A binder must pay for the water it strips from a protein surface, by matching nonpolar groups with nonpolar groups and giving buried charges new partners. The surface here, on the alcohol dehydrogenase-like N-terminal domain-containing protein of Sparassis crispa, mixes greasy, acidic and basic side chains. The binder is a nanobody, with three variable loops (CDR1 to CDR3) on a framework. All structures and effects described below come from computation, and none from experiment.

Target sequence: MPAQQKALIVRYKQGPFVIRAVDIPTPGFGELLVKVESSALNPVDWKMQTRGIFITEYPAVLGLDAAGIVVGFGRRVSGFAIGDRVFTEGAFDNAHATFQQYILADADITAKVCTQHAMCPCLPLR

Starting nanobody: QVQLQESGGGLVQAGGSLRLSCAASGNISARAIFGWYRQAPGKEREFVAAIRSVHGTIYADSVKGRFTISRDNAKNTVYLQMNSLKPEDTAVYYCASDDTDYWGQGTQVTVSS

Modelled complex:
Amino acid sequence: MPAQQKALIVRYKQGPFVIRAVDIPTPGFGELLVKVESSALNPVDWKMQTRGIFITEYPAVLGLDAAGIVVGFGRRVSGFAIGDRVFTEGAFDNAHATFQQYILADADITAKVCTQHAMCPCLPLR
Amino acid sequence: QVQLQESGGGLVQAGGSLRLSCAASGNISARAIFGWYRQAPGKEREFVAAIRSVHGTIYADSVKGRFTISRDNAKNTVYLQMNSLKPEDTAVYYCASDDTDYWGQGTQVTVSS
């Protein structure tokens, strides 16, 4: 596992998005480490950047939704395995924001997704 | 455009509690983020708390552990429960949302020592 990754960050209030190297976070209790395959750009992400609202520290990583692959997990995580495809919600802090290559995800709000037509217990891939 | 109306402010002794409400009206997005800012006299408006969902909240360090933000989507209302109030919490509290550029008129909170 590399020590650093690429992230899309905002360096100062109302500043532009730029690409920078940042540390890959370590999953803690109840957390997954997810390699992001896609993330949604929601209208709120653009508004947070352009208005500088709801951001408590800079530099900031934004992004509120991600789909990806489980590549690690912390303590007390059950029901997930390395290689699982998942969808998760990001959070306001840099480690859980989704505009980066590797994110932390709260296992309690993360769902497995299916990649096939078959009837399965995971969420369909969209 | 979303409109915001704050209420619930008042005068309270240090150590006391208040619950602020922010009623949102208009065409509100299900994914809207709501939050609270405050402004004391002679100071810049500062962030207090924001909520995306039950699990998606953030707090300024100065209020963490004392204030709780919540929302009732059925009533389109956001709440700020303020416990263990301090004189430095005295300010006009404003509700904010990403769905509008408009600040409300705010609600005054005064904490006496």

Numbering runs sequentially along each chain, without an antibody numbering scheme. Target residues are labelled as such, and all others belong to the nanobody. Each mutant is built on and compared with the template, the best design so far, and its replacements are carried forward only if it improves on that design.

## Mutant 1: positions 33 and 52

The first replacements are p.Ile33Leu and p.Arg52Ser. In CDR1, Ile33 rests against target Val44, Phe54 and Phe92. In CDR2, Arg52 forms a salt bridge with target Asp65, hydrogen-bonds to the backbone of target Leu64 and Gly90, and lies against target Leu64, Glu89 and Phe92.

Under these replacements, predicted binding is far worse. No reliable pose emerges. Serine lacks arginine's reach and charge, a plausible cause, although leucine's different branching may contribute.

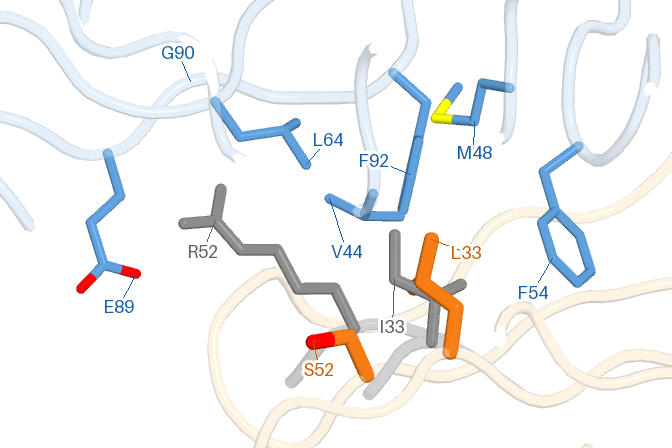
Replacements p.Ile33Leu and p.Arg52Ser near target Val44, Phe54, Leu64 and Phe92, with old side chains gray, new ones orange and target residues blue. These views use one predicted model apiece and draw its polar contacts as dashes; the description keeps to bonds found in a majority of the models.

## Mutant 2: positions 31 and 50

Here p.Arg31Ala accompanies p.Ala50Ser. Arg31 in CDR1 hydrogen-bonds to target Asn42 and pairs with target Asp65, while Ala50 in CDR2 sits against target Phe54.

This mutant is predicted to bind far less tightly than the template. Its placement is uncertain. Either the lost charge or a hydroxyl pressed against a nonpolar ring could be responsible.

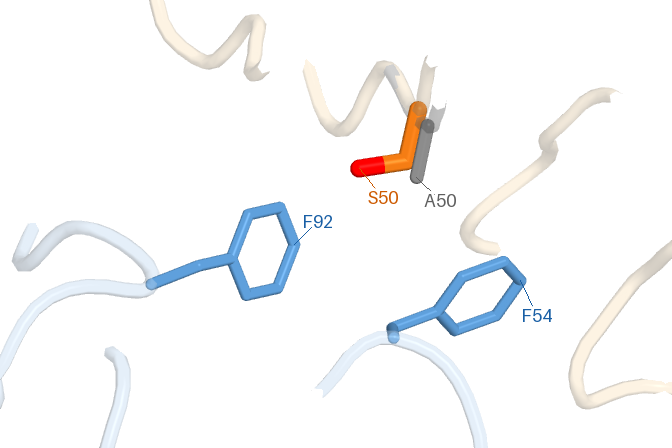
Replacement p.Ala50Ser beside target Phe54 and Phe92.

## Mutant 3: positions 52 and 53

Replacement p.Arg52Asp reverses the charge facing target Asp65, and p.Ser53Val changes a neighbor that grazes target Glu89.

The computed strength of binding shrinks sharply, and no dependable pose is found. Aspartate would probably be repelled by the two target carboxylates, and valine offers them no hydrogen bond.

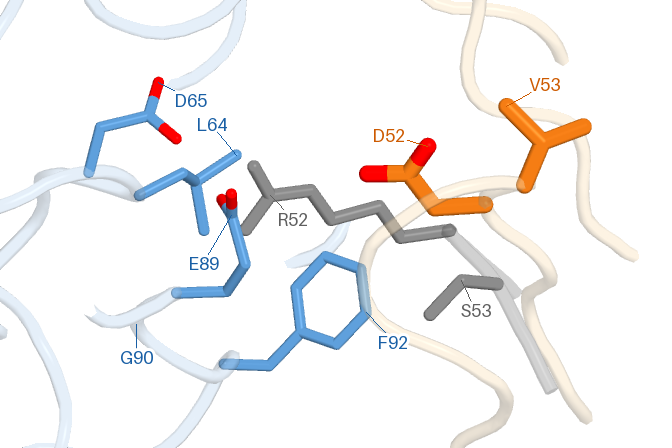
Replacements p.Arg52Asp and p.Ser53Val near target Leu64, Asp65 and Glu89.

## Mutant 4: positions 53 and 58

Two rings enter CDR2 with p.Ser53Phe and p.Ile58Tyr. Ser53 lies at the edge of target Glu89, and Ile58 contacts target Thr56 and Phe92.

Predicted affinity goes far down. Crowding by either ring is possible, but there is no trustworthy pose in which to check.

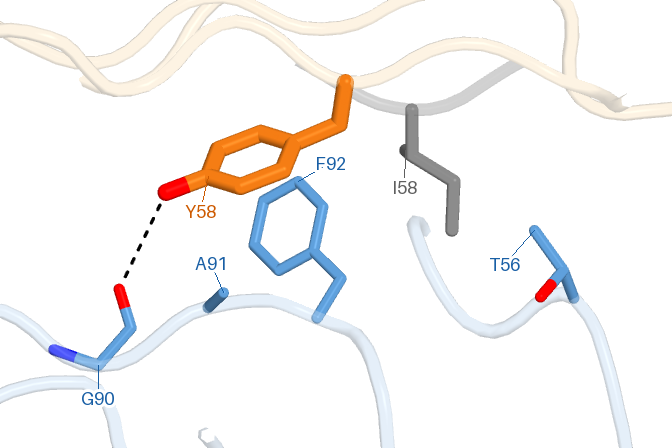
Replacement p.Ile58Tyr near target Thr56 and Phe92.

## Mutant 5: positions 56 and 58

Replacement p.Gly56Ala adds a methyl group to a CDR2 residue that brushes target Phe92, and p.Ile58Val removes one beside target Thr56 and Phe92.

Modelled affinity increases, and this mutant becomes the template. Ala56 lightly touches target Glu89, Gly90 and Phe92. Val58 keeps only the contact with target Phe92, and Arg52 stops packing against target Glu89 and Phe92. The contacts do not explain the gain, though alanine may stiffen the loop.

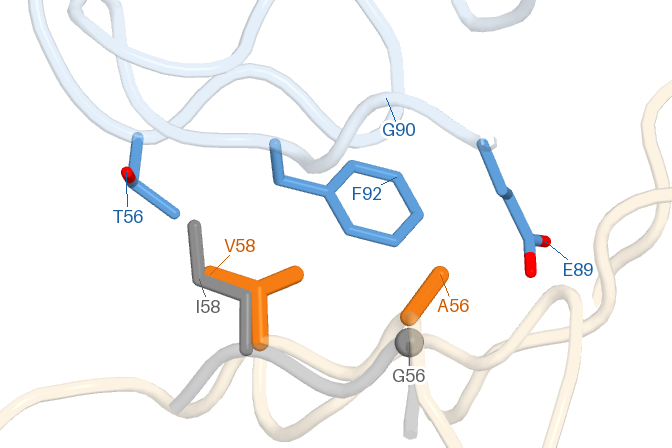
Replacements p.Ile58Val and p.Gly56Ala near target Thr56, Glu89, Gly90 and Phe92.

## Mutant 6: positions 57 and 98

Next come p.Thr57Ile and p.Asp98Glu. Thr57 in CDR2 skims target Phe92. Asp98 in CDR3 lies against target Val44 and Lys47, and its backbone hydrogen-bonds to target Lys47 and Arg51.

The pair is predicted to be affinity-enhancing and joins the template. Ile57 remains peripheral. Glu98 keeps the packing on target Val44 and the backbone bond to target Lys47, while Arg52 regains target Phe92. A longer acid may suit this basic helix, but neither replacement can be credited separately.

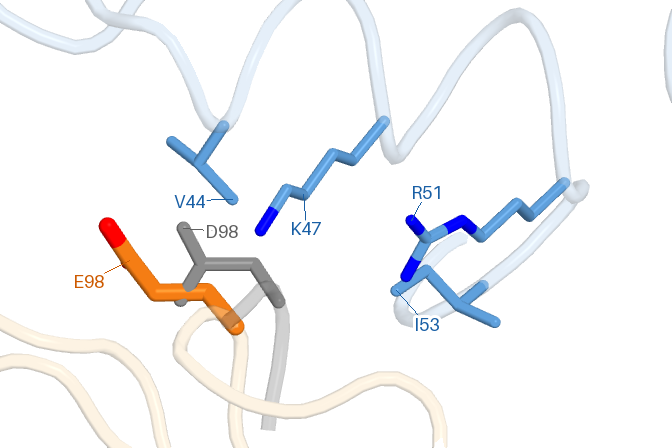
Replacement p.Asp98Glu beside target Val44, Lys47 and Arg51.

## Mutant 7: positions 52, 53 and 97

This mutant combines p.Arg52His, p.Ser53Gly and p.Ser97Ala. Arg52 engages target Leu64, Asp65 and Phe92, Ser53 now hydrogen-bonds to target Glu89, and Ser97 in CDR3 grazes target Phe54.

Under these changes, computed binding is much worse. His52 still meets target Leu64 and Phe92 but loses the hydrogen bond and salt bridge. Gly53 and Ala97 make no lasting contact, and framework Tyr37 releases target Phe54. New contacts, including Asp101 with target Lys47, apparently cannot repay these losses.

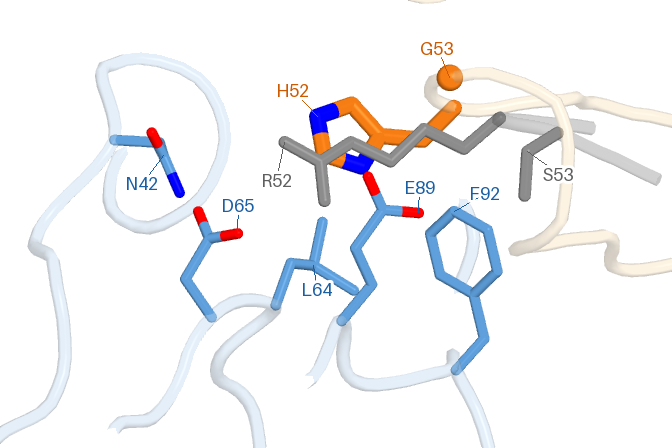
Replacements p.Arg52His and p.Ser53Gly near target Leu64, Asp65, Glu89 and Phe92.

## Mutant 8: positions 33, 34 and 54

The replacements are p.Ile33Val, p.Phe34Tyr and p.Val54Pro. Ile33 contacts target Val44, Phe54 and Phe92, Phe34 just reaches target Phe54, and the nanobody's Val54 has no regular partner.

This mutant is expected to bind more tightly than the template and succeeds it. Val33 keeps all three partners, while Tyr34 and Pro54 make no persistent contact. The backbone bond of Glu98 moves from target Lys47 to Arg51. The contacts leave the gain unexplained; a snugger fit or a more rigid CDR2 is conceivable.

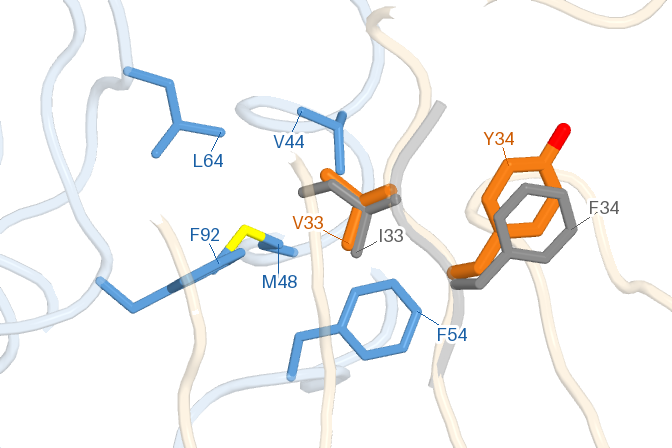
Replacements p.Ile33Val and p.Phe34Tyr near target Val44, Phe54 and Phe92.

## Mutant 9: positions 33 and 57

Replacement p.Val33Glu puts a charge among target Val44, Phe54 and Phe92, and p.Ile57Leu reshapes a marginal contact with target Phe92.

The predicted strength of binding falls steeply. Glu33 loses target Phe92, Leu57 remains marginal, and CDR3 loses polar links to target Lys47 and Arg51. Dehydrating a carboxylate among nonpolar groups is the likelier cost.

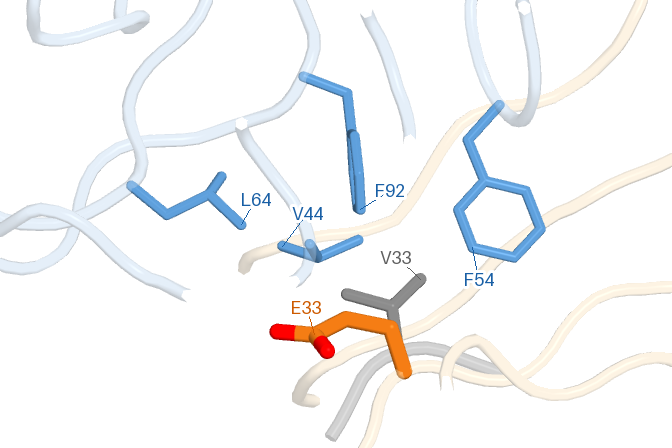
Replacement p.Val33Glu among target Val44, Phe54, Leu64 and Phe92.

## Mutant 10: positions 31 and 57

Here p.Arg31Leu replaces a salt-bridge partner of target Asp65, and p.Ile57Met changes the residue skimming target Phe92.

Predicted affinity stays about the same, so the template stands. Leu31 has no stable contact, and Met57 touches as lightly as isoleucine. The Arg31 bridge seems dispensable in this template, perhaps because Arg52 also pairs with target Asp65.

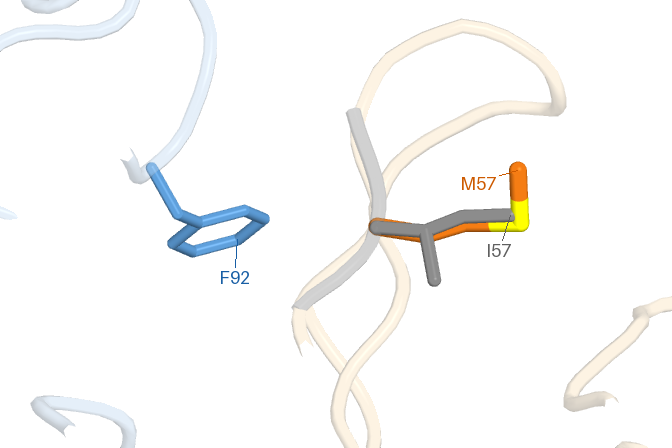
Replacement p.Ile57Met beside target Phe92.

## Mutant 11: positions 52 and 53

Together, p.Arg52Tyr and p.Ser53Arg move a positive charge along by one residue. Arg52 now bridges target Asp65 and Glu89 and binds the backbone of target Leu64, while Ser53 hydrogen-bonds to target Glu89.

Modelled affinity decreases relative to the template. Tyr52 lies against target Leu64, Asp65 and Phe92 and hydrogen-bonds to that aspartate, and Arg53 takes over both salt bridges. This may soften the loss, but the bond to the target backbone is gone, as is Val58's contact with target Thr56.

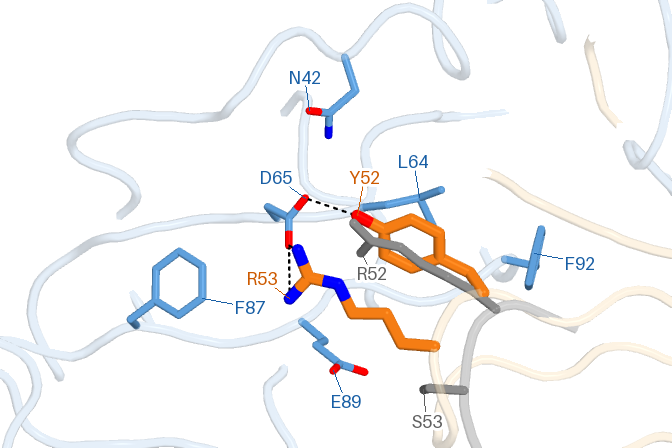
Replacements p.Arg52Tyr and p.Ser53Arg near target Leu64, Asp65, Glu89 and Phe92.

## Mutant 12: positions 31 and 52

Replacements p.Arg31Tyr and p.Arg52Ser exchange both arginines that pair with target Asp65.

The combination is predicted to be strongly affinity-reducing. Tyr31 finds no steady partner, and Ser52 meets only target Phe92. Since mutant 10 tolerates losing Arg31, the missing Arg52 is probably the larger problem.

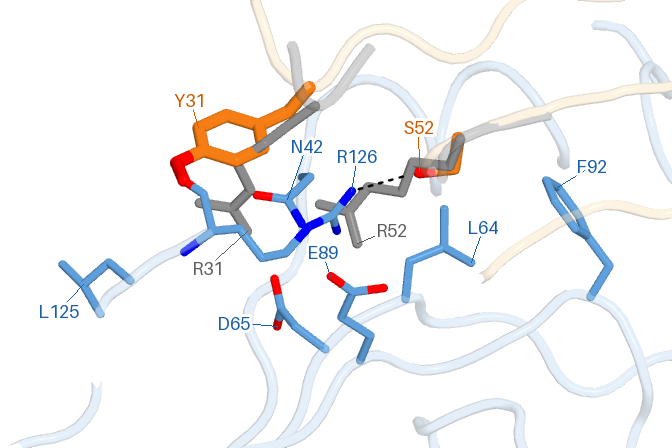
Replacements p.Arg52Ser and p.Arg31Tyr near target Asn42, Leu64, Asp65 and Glu89.

## Mutant 13: positions 53, 55 and 59

CDR2 receives p.Ser53Tyr, p.His55Ala and p.Tyr59Leu. Ser53 bonds to target Glu89, His55 leans on target Ile109, and Tyr59 brushes target Thr56.

With these replacements, predicted binding is far worse. Ala55 still reaches target Ile109, but Tyr53 and Leu59 make no sustained contact. Target Glu89 loses its bonds to both positions 52 and 53, which may account for part of the decline.

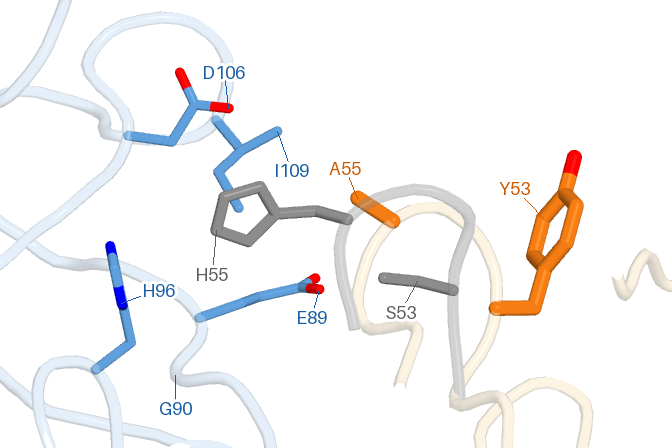
Replacements p.His55Ala and p.Ser53Tyr near target Glu89, Asp106 and Ile109.

## Mutant 14: positions 55, 57 and 98

This mutant carries p.His55Met, p.Ile57Met and p.Glu98Asn. His55 contacts target Ile109, Ile57 grazes target Phe92, and Glu98 lies along target Val44 and Lys47 with a backbone bond to target Arg51.

It is predicted to bind much less tightly than the template. Both methionines keep the old contacts. Asn98 hydrogen-bonds to the backbone of target Val44 and packs against target Val44 and Met48, while Val33, Ala56 and Val58 each lose a contact. Met57 is tolerated in mutant 10, so suspicion falls on the lost histidine or negative charge.

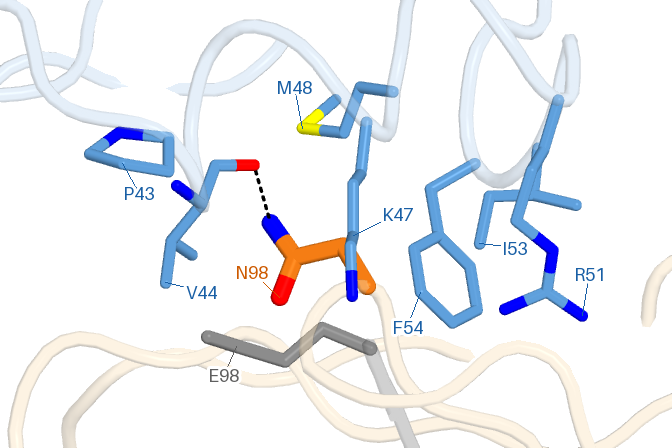
Replacement p.Glu98Asn near target Val44, Lys47, Met48 and Arg51.

## Mutant 15: positions 53 and 99

Replacement p.Ser53Met changes the hydrogen-bond partner of target Glu89, and p.Asp99Glu lengthens a CDR3 acid paired with target Lys47.

The computed strength of binding shrinks greatly. Both new side chains only graze those partners, and Arg31 displaces Arg52 at target Glu89. Keeping a charge evidently need not keep its salt bridge, though methionine may share the blame.

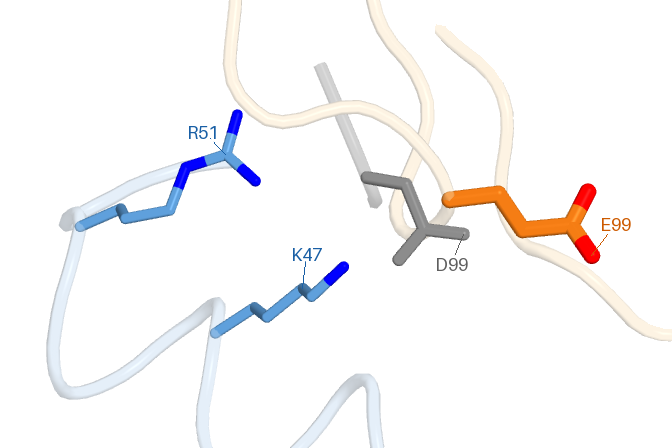
Replacement p.Asp99Glu near target Lys47 and Arg51.

## Mutant 16: positions 31 and 100

Here p.Arg31Gly is paired with p.Thr100Pro. Arg31 bridges to target Asp65, and the backbone of Thr100 in CDR3 hydrogen-bonds to target Arg51.

Predicted affinity goes down. Neither new residue holds a contact, and Glu98 and Asp99 lose their bonds to target Arg51 and Lys47, respectively. Proline restricts the backbone and may pull CDR3 out of register with the helix.

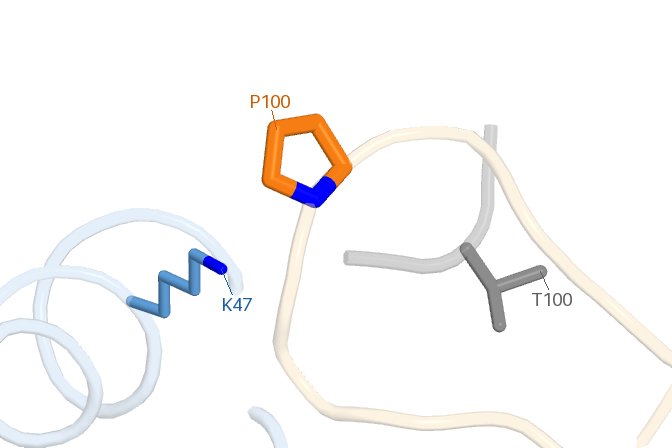
Replacement p.Thr100Pro near target Lys47, with the old binder laid onto the new pose.

## Mutant 17: positions 35 and 55

Replacement p.Gly35Met adds a side chain where CDR1 just meets target Phe54, and p.His55Thr shortens one resting on target Ile109.

Modelled affinity is greatly decreased. Thr55 keeps its contact, and Met35 and Val58 now press on target Phe54. However, Tyr37 loses its hold on that residue, and Phe47 loses target Thr56. Methionine may fill space the target ring needs, although losing histidine could also matter.

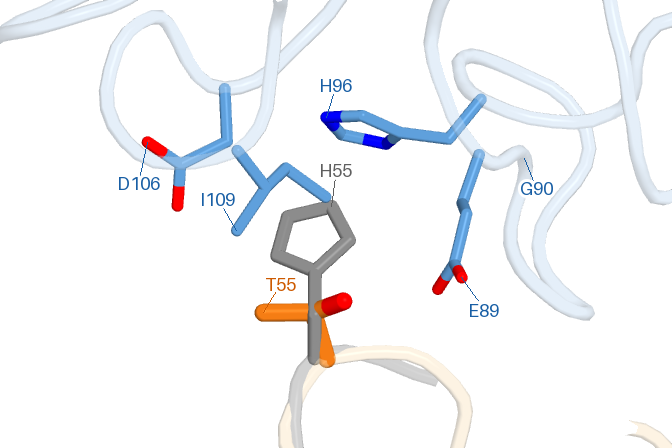
Replacement p.His55Thr near target Glu89, Asp106 and Ile109.

## Mutant 18: positions 53 and 58

Replacement p.Ser53Tyr changes the residue bonded to target Glu89, and p.Val58Ile restores the starting side chain against target Thr56 and Phe92.

The pair is predicted to be affinity-reducing. Ile58 keeps both contacts, but Tyr53 makes no lasting one, and the salt bridge to target Glu89 passes from Arg52 to Arg31. As in mutant 13, tyrosine seems to disturb this polar network.

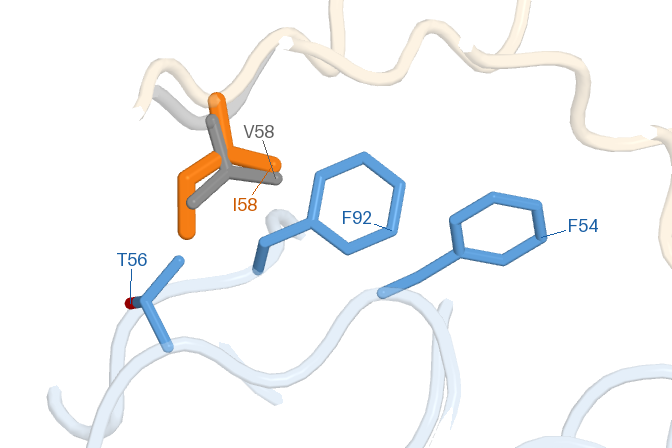
Replacement p.Val58Ile near target Phe54, Thr56 and Phe92.

## What the target asks of a binder

The best design overall is mutant 8, carrying p.Ile33Val, p.Phe34Tyr, p.Val54Pro, p.Gly56Ala, p.Thr57Ile, p.Ile58Val and p.Asp98Glu. It has a confidently modelled interface and is predicted to bind far better than the starting nanobody.

Final sequence: QVQLQESGGGLVQAGGSLRLSCAASGNISARAVYGWYRQAPGKEREFVAAIRSPHAIVYADSVKGRFTISRDNAKNTVYLQMNSLKPEDTAVYYCASEDTDYWGQGTQVTVSS

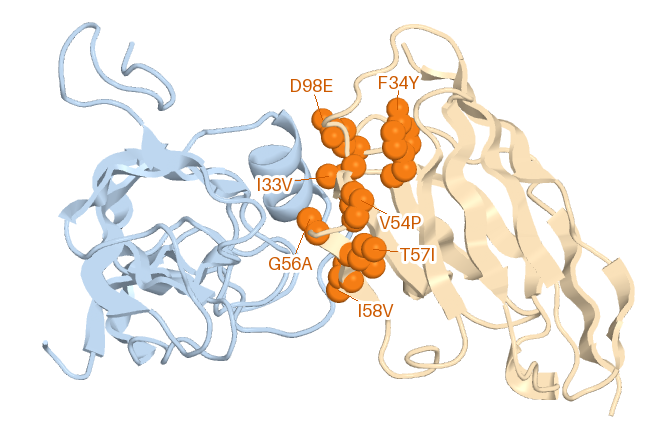
The whole final complex, with the target pale blue, the nanobody pale orange and side chains that differ from the start as orange spheres.

The predictions favor compact nonpolar side chains around target Val44, Phe54 and Phe92, supplied by Val33, Ala50, Ala56 and Val58. Framework Tyr37 and Phe47 complete the enclosure of target Phe54, with Tyr37 also bonding to its backbone.

At target Asp65 and Glu89, they favor the long, positive Arg52 beside the small hydroxyl of Ser53, with His55 against target Ile109. Every mutant altering one of these three fares worse, although none changes it alone. Positions 31 and 57 appear more forgiving. At target Lys47 and Arg51, the favored arrangement is an acidic CDR3, with salt bridges from Asp99 and Asp101 and backbone bonds from Glu98 and Thr100.

With the caution that replacements always come in groups, the predictions argue against a charge at position 33, bulk at 35 or 53, loss of the positive charge at 52, and proline at 100.